Redesigning a minibinder against an HPt domain-containing protein

The target was an HPt domain-containing protein, with this sequence: MINFEVLNTYMDNDVDIIFAVFSTYMEDYEDGLERINQLNQDQNWPELFLLSHSLKGILSSFGEESAVSALNNIEEHTRDNIAPDSGDLAIVNKELVTINQQITDYLSNMD

The starting design was an 81-residue minibinder: SSDPFDDPEFLKYLIFILFEVIYYLKRRLDDIDNDDDGGDDDVKRLRRKLESLLDRLQKILAKLIYLHAINKNNDDADDDQ

Here is the predicted structure of the unmutated complex.
Amino acid sequence: MINFEVLNTYMDNDVDIIFAVFSTYMEDYEDGLERINQLNQDQNWPELFLLSHSLKGILSSFGEESAVSALNNIEEHTRDNIAPDSGDLAIVNKELVTINQQITDYLSNMD
Amino acid sequence: SSDPFDDPEFLKYLIFILFEVIYYLKRRLDDIDNDDDGGDDDVKRLRRKLESLLDRLQKILAKLIYLHAINKNNDDADDDQ
Repeated sequence: MINFEVLNTYMDNDVDIIFAVFSTYMEDYEDGLERINQLNQDQNWPELFLLSHSLKGILSSFGEESAVSALNNIEEHTRDNIAPDSGDLAIVNKELVTINQQITDYLSNMD
Repeated sequence: SSDPFDDPEFLKYLIFILFEVIYYLKRRLDDIDNDDDGGDDDVKRLRRKLESLLDRLQKILAKLIYLHAINKNNDDADDDQ
């Protein structure tokens, strides 16, 4: 789950900046879960590594811990051209849905 | 579970996404300037809102860059032993 305490601390409680940050995330990664699953099905470990690395970095900046931990494990495996553990993929599938829902709710409440 | 304020790489990722937001806002301001014929009060109001947002974001970014530099210099000082 996104940590709004962390975000508010660094963004001086500026809801418009957080709105802009979340809008940028959704433009780039709204489909991130679909991309992860397709790359895993295709056994495209180099591209899955790059996507997992990027998502881990951005979600960690939102203070997120659960998806970040699973993405780190996926990143470590795919760096070595090893398939991710199914447990880590299951966590990422669940947590990215929750994260996208948190962001969508935030963007909707600011309108 | 770790305190994100203790991770020196935490600020790096936050700084990165703020630069991406700044790029996006500057492009939108350029688009407004190219399409604006100078008369619409709603366009003027939108422009002022985006300029205010850009100014506040740049101030936050400057603070985060400074904090990141302090944390990096402290790490480098420890390595000089």

All structures here were computed, and every statement about binding is a prediction drawn from a modeled interface rather than a measurement.

The first variant, Y24R, was a predicted gain. The tyrosine, on the binder's first helix, had made no stable contact. The arginine lay against target T24 and formed salt bridges with target E27 and D28, while binder E20 eased away from the threonine. A long, positively charged side chain seemed well suited to this pair of carboxylates, and the variant became the incumbent.

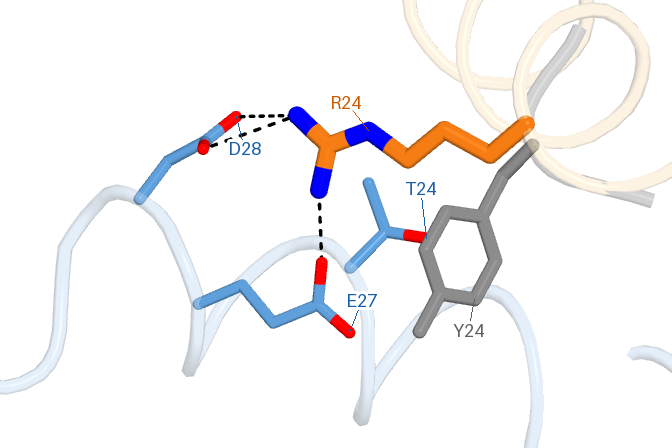
Y24R beside target T24, E27 and D28, with the old side chain in gray, the new one in orange and the target's residues in blue. Dashes in these pictures mark polar contacts in a single prediction; some don't hold up in repeat predictions, and the text doesn't count them.

E20D/K63R was less likely to bind, by the model, and was set aside. Binder E20 had only grazed target T24, and the shorter aspartate sat close to the like charge of target D28. On the second helix, R63 kept the lysine's salt bridge to target D12 and added a hydrogen bond to the backbone of target Y10. Repulsion may have outweighed that extra bond, but the two changes were not tested separately.

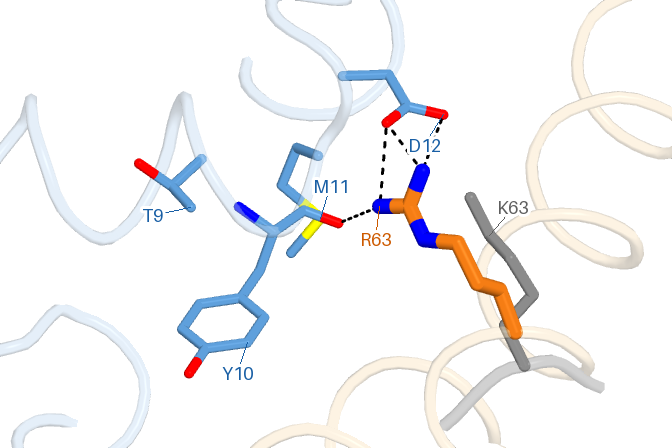
K63R with target T9, Y10, M11 and D12.

E20M also came out as a predicted loss. The methionine merely brushed target T24 and D28, and elsewhere binder F5 lost its packing on target T9. Removing a negative charge near an acidic patch might have been expected to help, and these small shifts did not clearly explain why it hurt.

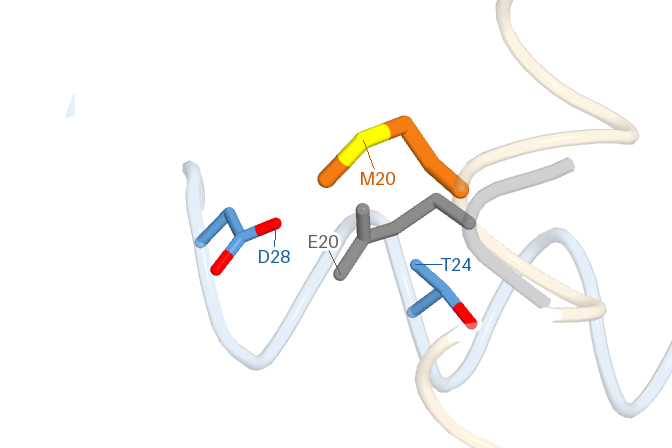
E20M with target T24 and D28.

L14N brought a large predicted loss. The leucine, on the first helix, had packed against target Y10, M11 and S61, and with asparagine in its place the model could not position the binder reliably. The two side chains are similar in size, so the likely trouble was putting a polar amide against an aromatic ring and a methionine.

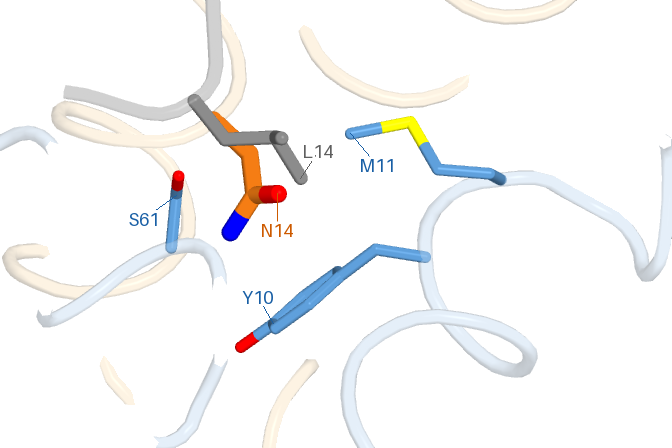
L14N with target Y10, M11 and S61.

With F10Q/L14F, the binder was much less likely to bind, by the model. Binder F10 had covered target V6, Y10, S60 and S61, and the glutamine kept only S60. F14 reached the same three target residues as the leucine, and binder P4 came to rest on target Y10. Either the lost aromatic surface at position 10 or the added bulk at 14 could have been responsible, and this variant alone could not distinguish them.

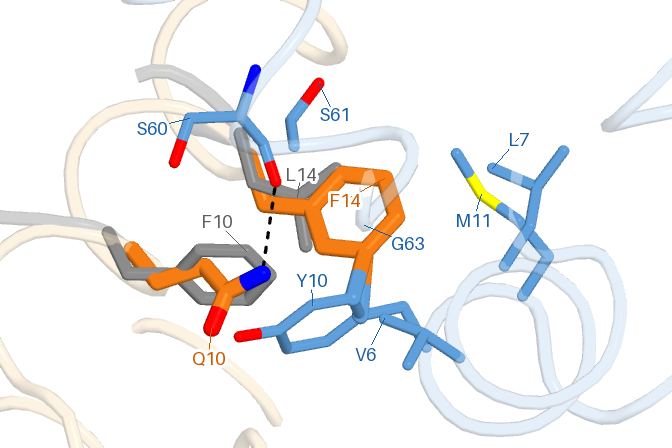
F10Q/L14F with target V6, Y10, M11, S60 and S61 among the surrounding residues.

F10Q/Y13D gave a predicted gain and became the incumbent. This time binder Q10 packed on target Y10 and S60 and made hydrogen bonds to the tyrosine and to the serine's backbone. Binder D13 lay against target G57, as the tyrosine it replaced had done. Binder P4 also settled on target T9 and Y10, with a backbone hydrogen bond to the latter. The amide at position 10 plausibly traded nonpolar area for directed bonds, though the credit belonged to the pair. Since glutamine could be accommodated here, L14F looked the likelier cause of the previous loss.

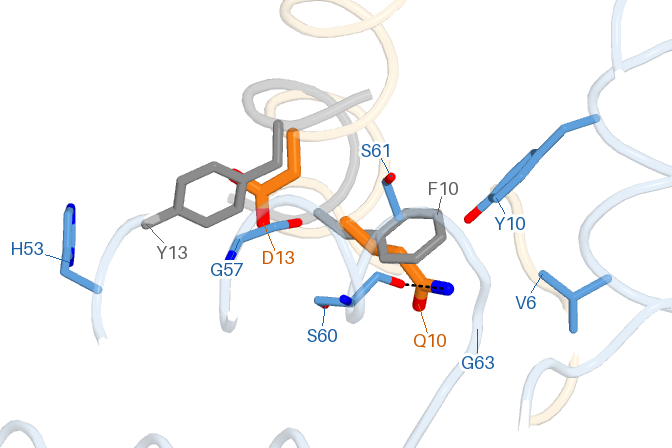
F10Q/Y13D with target Y10, G57, S60 and S61 and their neighbors.

D13H left the predicted binding essentially unchanged, so the aspartate stayed. The histidine rested on target G57 just as the aspartate had. A glycine offers no side chain to pair with, which may be why the shape and charge of the binder residue mattered so little in this exchange.

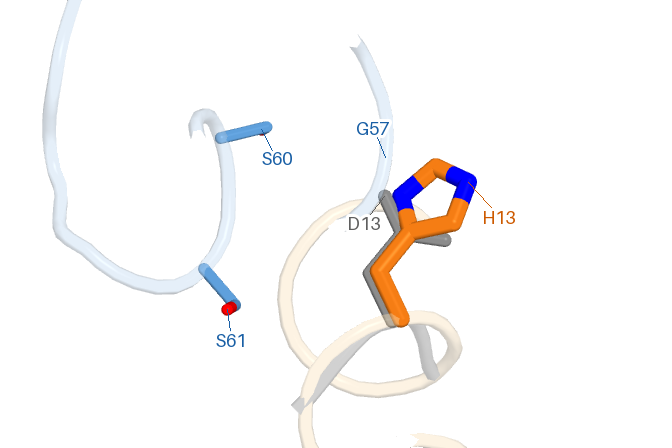
D13H with target G57, S60 and S61.

For F5L/L11I/R24A/K63I, the result was a large predicted loss, and no dependable binding mode emerged. In the incumbent, F5 in the binder's N-terminal loop had packed on target T9 and Y10, and binder L11 on the same tyrosine. Binder R24 had paired with target E27 and D28, and binder K63 with target D12. The variant removed both charges and reshaped two hydrophobic contacts at once, so no single change could be blamed.

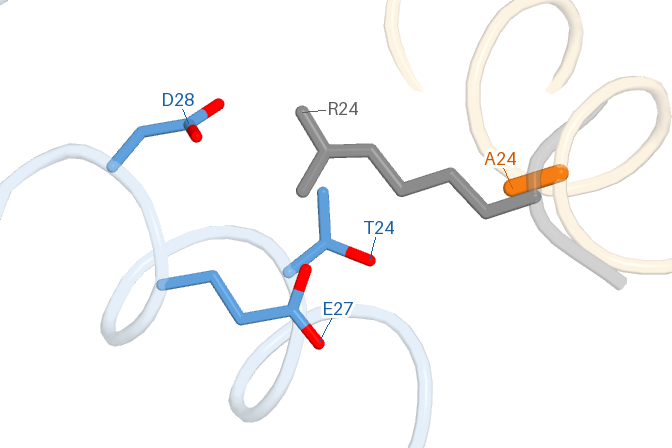
R24A near target T24, E27 and D28, with the variant laid onto the earlier design's pose.

L11V/L14I/R24P/L57A was likewise far less likely to bind, by the model, and could not be placed with confidence. The binder's L11 and L14 had both met target Y10, and its L57 had packed on target I17. Valine and isoleucine branch close to the backbone and fit a helix less comfortably than leucine, while alanine has little reach. Proline at 24 gave up the salt bridges and could also have distorted the first helix. Any of these might have contributed.

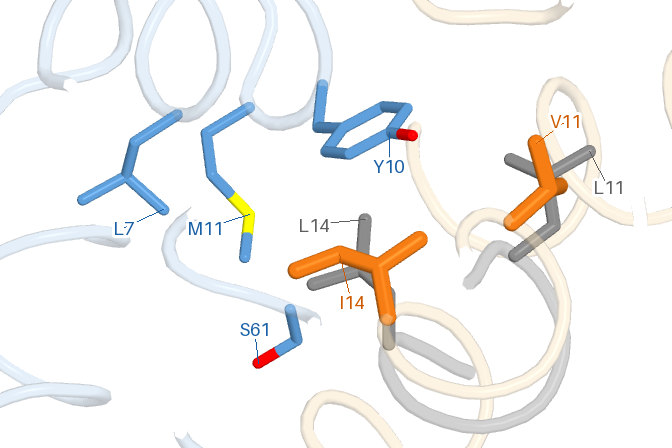
L14I and L11V with target L7, Y10, M11 and S61.

The single change L64W produced a large predicted loss. The leucine, on the second helix, had been only in glancing contact with target Y10, whereas the tryptophan packed on it and donated a hydrogen bond to its backbone. However, binder F5 lost its packing on that tyrosine, and binder Q10 its packing on target S60. The bulky indole probably crowded a site that several binder residues already shared, so its own new contacts came at their expense.

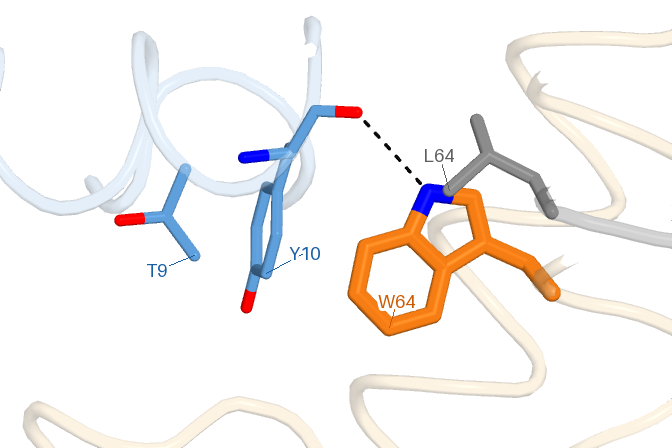
L64W with target T9 and Y10.

L14R/L57V made the design much less likely to bind, by the model. The arginine only skimmed target Y10, G57, S60 and S61 and did not reach target M11, while binder V57 still packed on target I17. Binder P4 lost its hold on target T9 and Y10. New contacts appeared from binder D13, F16 and I17 to target H53, I58 and T24, respectively, but did not compensate. The loss of the leucine's snug fit at 14 was the more obvious suspect, although the valine could not be cleared.

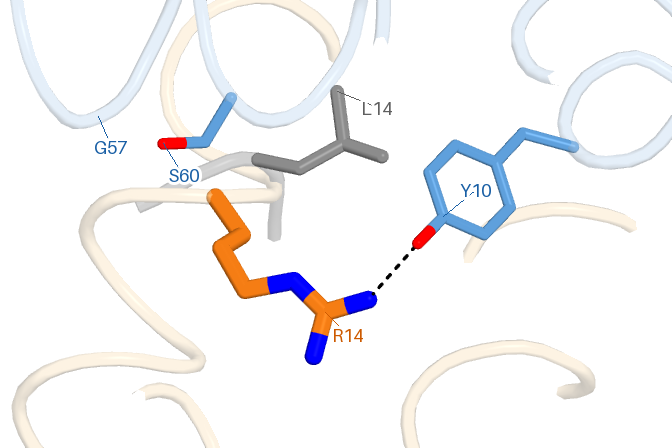
L14R near target Y10, G57 and S60, with the old binder laid onto the new pose.

A predicted loss followed from R24H/I60V. The histidine, shorter than arginine and mostly neutral, made neither salt bridge to target E27 and D28 and scarcely met target T24, where binder E20 now packed instead. On the second helix, V60 kept the isoleucine's contacts with target M11, D12 and I17. That pointed to the missing salt bridges as the probable cost.

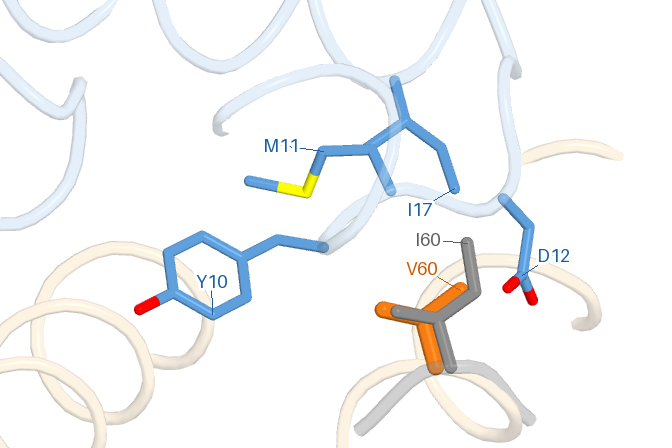
I60V with target Y10, M11, D12 and I17.

L14G/L18K/L53K/L57Y was less likely to bind, by the model. Between them, these binder leucines had covered target Y10, M11 and S61 from the first helix and target D16 and I17 from the second. None of their replacements held a stable contact, and the binder adopted a different pose. The comparison was therefore between two binding modes and said little about any one position, though it suggested that the leucines together held the original arrangement.

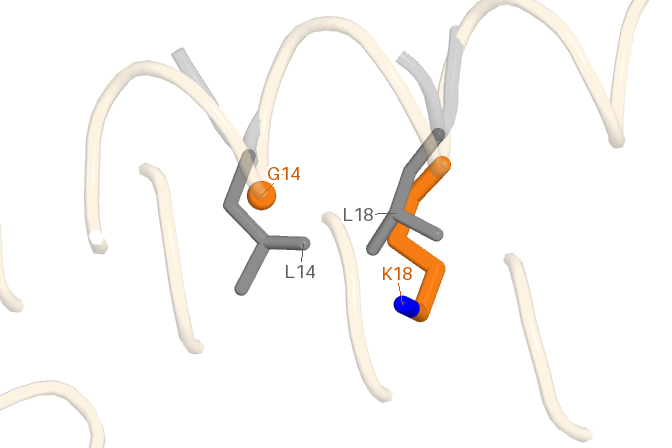
L14G and L18K, with the old binder laid onto the new pose and no target residue close enough to be drawn.

L14R/D78E led to a large predicted loss. Binder R14 made a hydrogen bond to target Y10 in place of the leucine's packing on target Y10, M11 and S61, and binder P4 again came away from target T9 and Y10. Position 78, in the binder's C-terminal loop, had no lasting contact before or after. The arginine was thus the probable cause, with a polar bond apparently a poor substitute for close nonpolar packing.

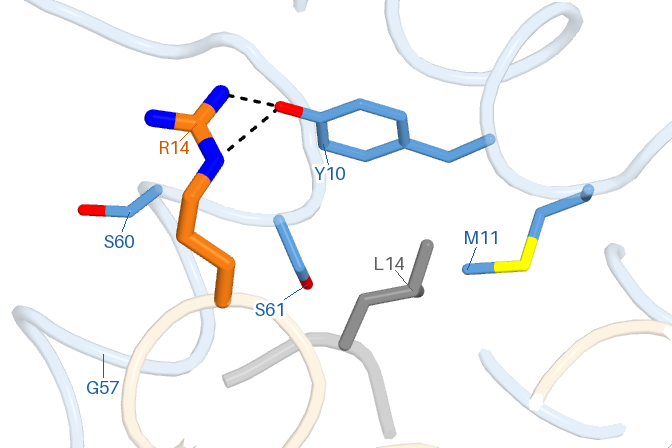
L14R with target Y10, M11, G57, S60 and S61.

D30R made no appreciable difference to the prediction and was not kept. Neither side chain at this position on the binder's first helix engaged the target. Adding positive charge evidently did little without an acidic partner in reach.

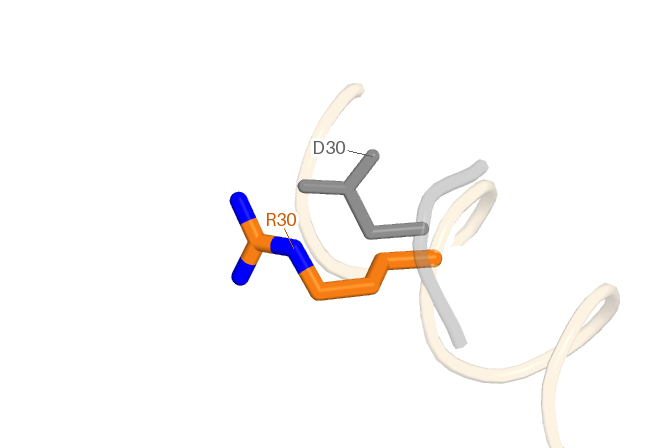
D30R, with no target residue close enough to be drawn.

D13N/I17L/I32L/I60V was more likely to bind, by the model, and became the incumbent. Binder N13 stayed on target G57. Binder L17 kept target V21 but gave up the isoleucine's contacts with target I58 and F62, and binder position 32 remained away from the interface. V60 now only brushed target Y10, D12 and I17. Binder Q10 also lost its hydrogen bond to target Y10, binder L14 its packing on target M11, and binder K63 its salt bridge to target D12. The contacts did not explain this gain. Leucine's greater preference for helices may have helped at 17 and 32, but none of the changes was isolated.

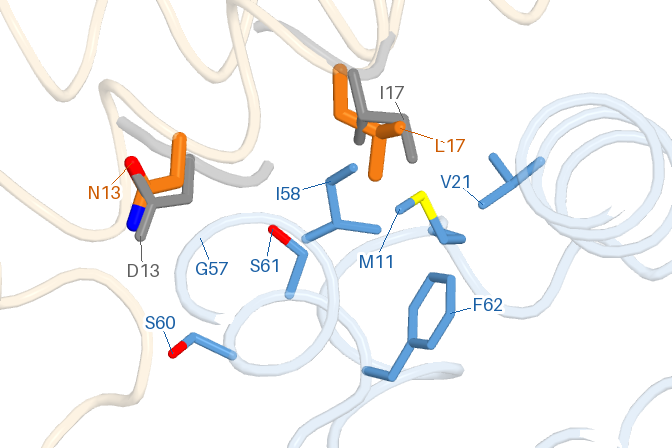
I17L and D13N with target V21, G57, I58 and F62 among the nearby residues.

N13M/L57A resulted in a large predicted loss. The methionine lay on target G57 as the asparagine had, but the alanine could hardly reach target I17, on which the leucine had packed. Binder L17 gained contact with target F62, and binder V60 with target M11 and I17, without making up the difference. Position 13 had accepted several side chains, so the gap left at 57 seemed the likelier cause, though methionine was never tried alone.

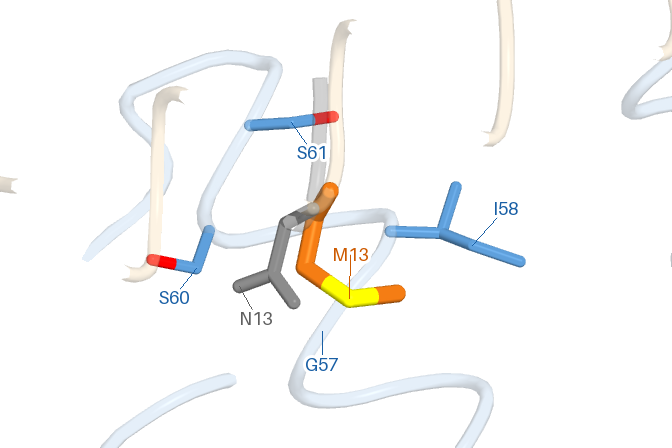
N13M with target G57, I58, S60 and S61.

The best design overall was therefore the incumbent left by D13N/I17L/I32L/I60V, which differed from the start by F10Q/Y13N/I17L/Y24R/I32L/I60V. By the model it was far more likely to bind than the starting design, and its interface was predicted with confidence.

Its sequence was: SSDPFDDPEQLKNLIFLLFEVIYRLKRRLDDLDNDDDGGDDDVKRLRRKLESLLDRLQKVLAKLIYLHAINKNNDDADDDQ

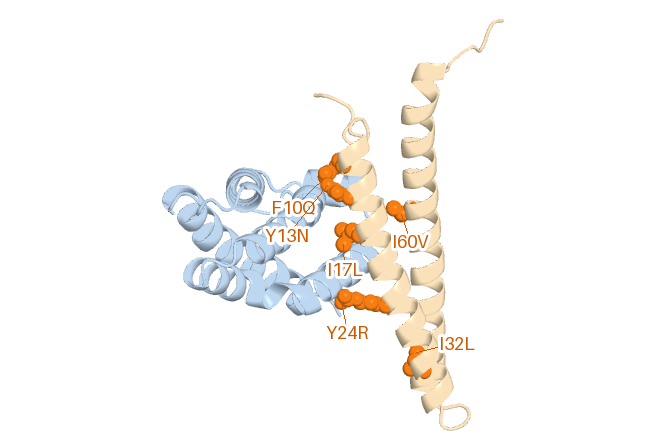
The whole final complex, with the target in pale blue, the binder in pale orange and the side chains that differ from the start as orange spheres.

The predictions favored a binder with a close-fitting hydrophobic center and charged partners at its edges. Target Y10 was the hub, met by binder P4, F5, Q10 and L14, with Q10 also bonding to the backbone of target S60. Leucine was the clear preference at binder position 14, where every variant with a replacement was a predicted loss. Binder L17 and V21 covered target V21, L18 covered target M11, and L53 and L57 covered target I17. The evidence for keeping a full-sized leucine at 57 came only from combined changes.

At the edges, the predictions favored arginine at binder position 24, facing target E27 and D28, while binder R56, never varied, paired with target D14 and D16. Binder position 13 tolerated aspartate, histidine or asparagine, and glutamate at 20 fared better than the alternatives tried despite its proximity to target D28. The changes to avoid, by the model, were polar, charged or aromatic residues at 14, loss of the arginine at 24, alanine at 57, and a bulky residue at 64 that competed for the space around target Y10.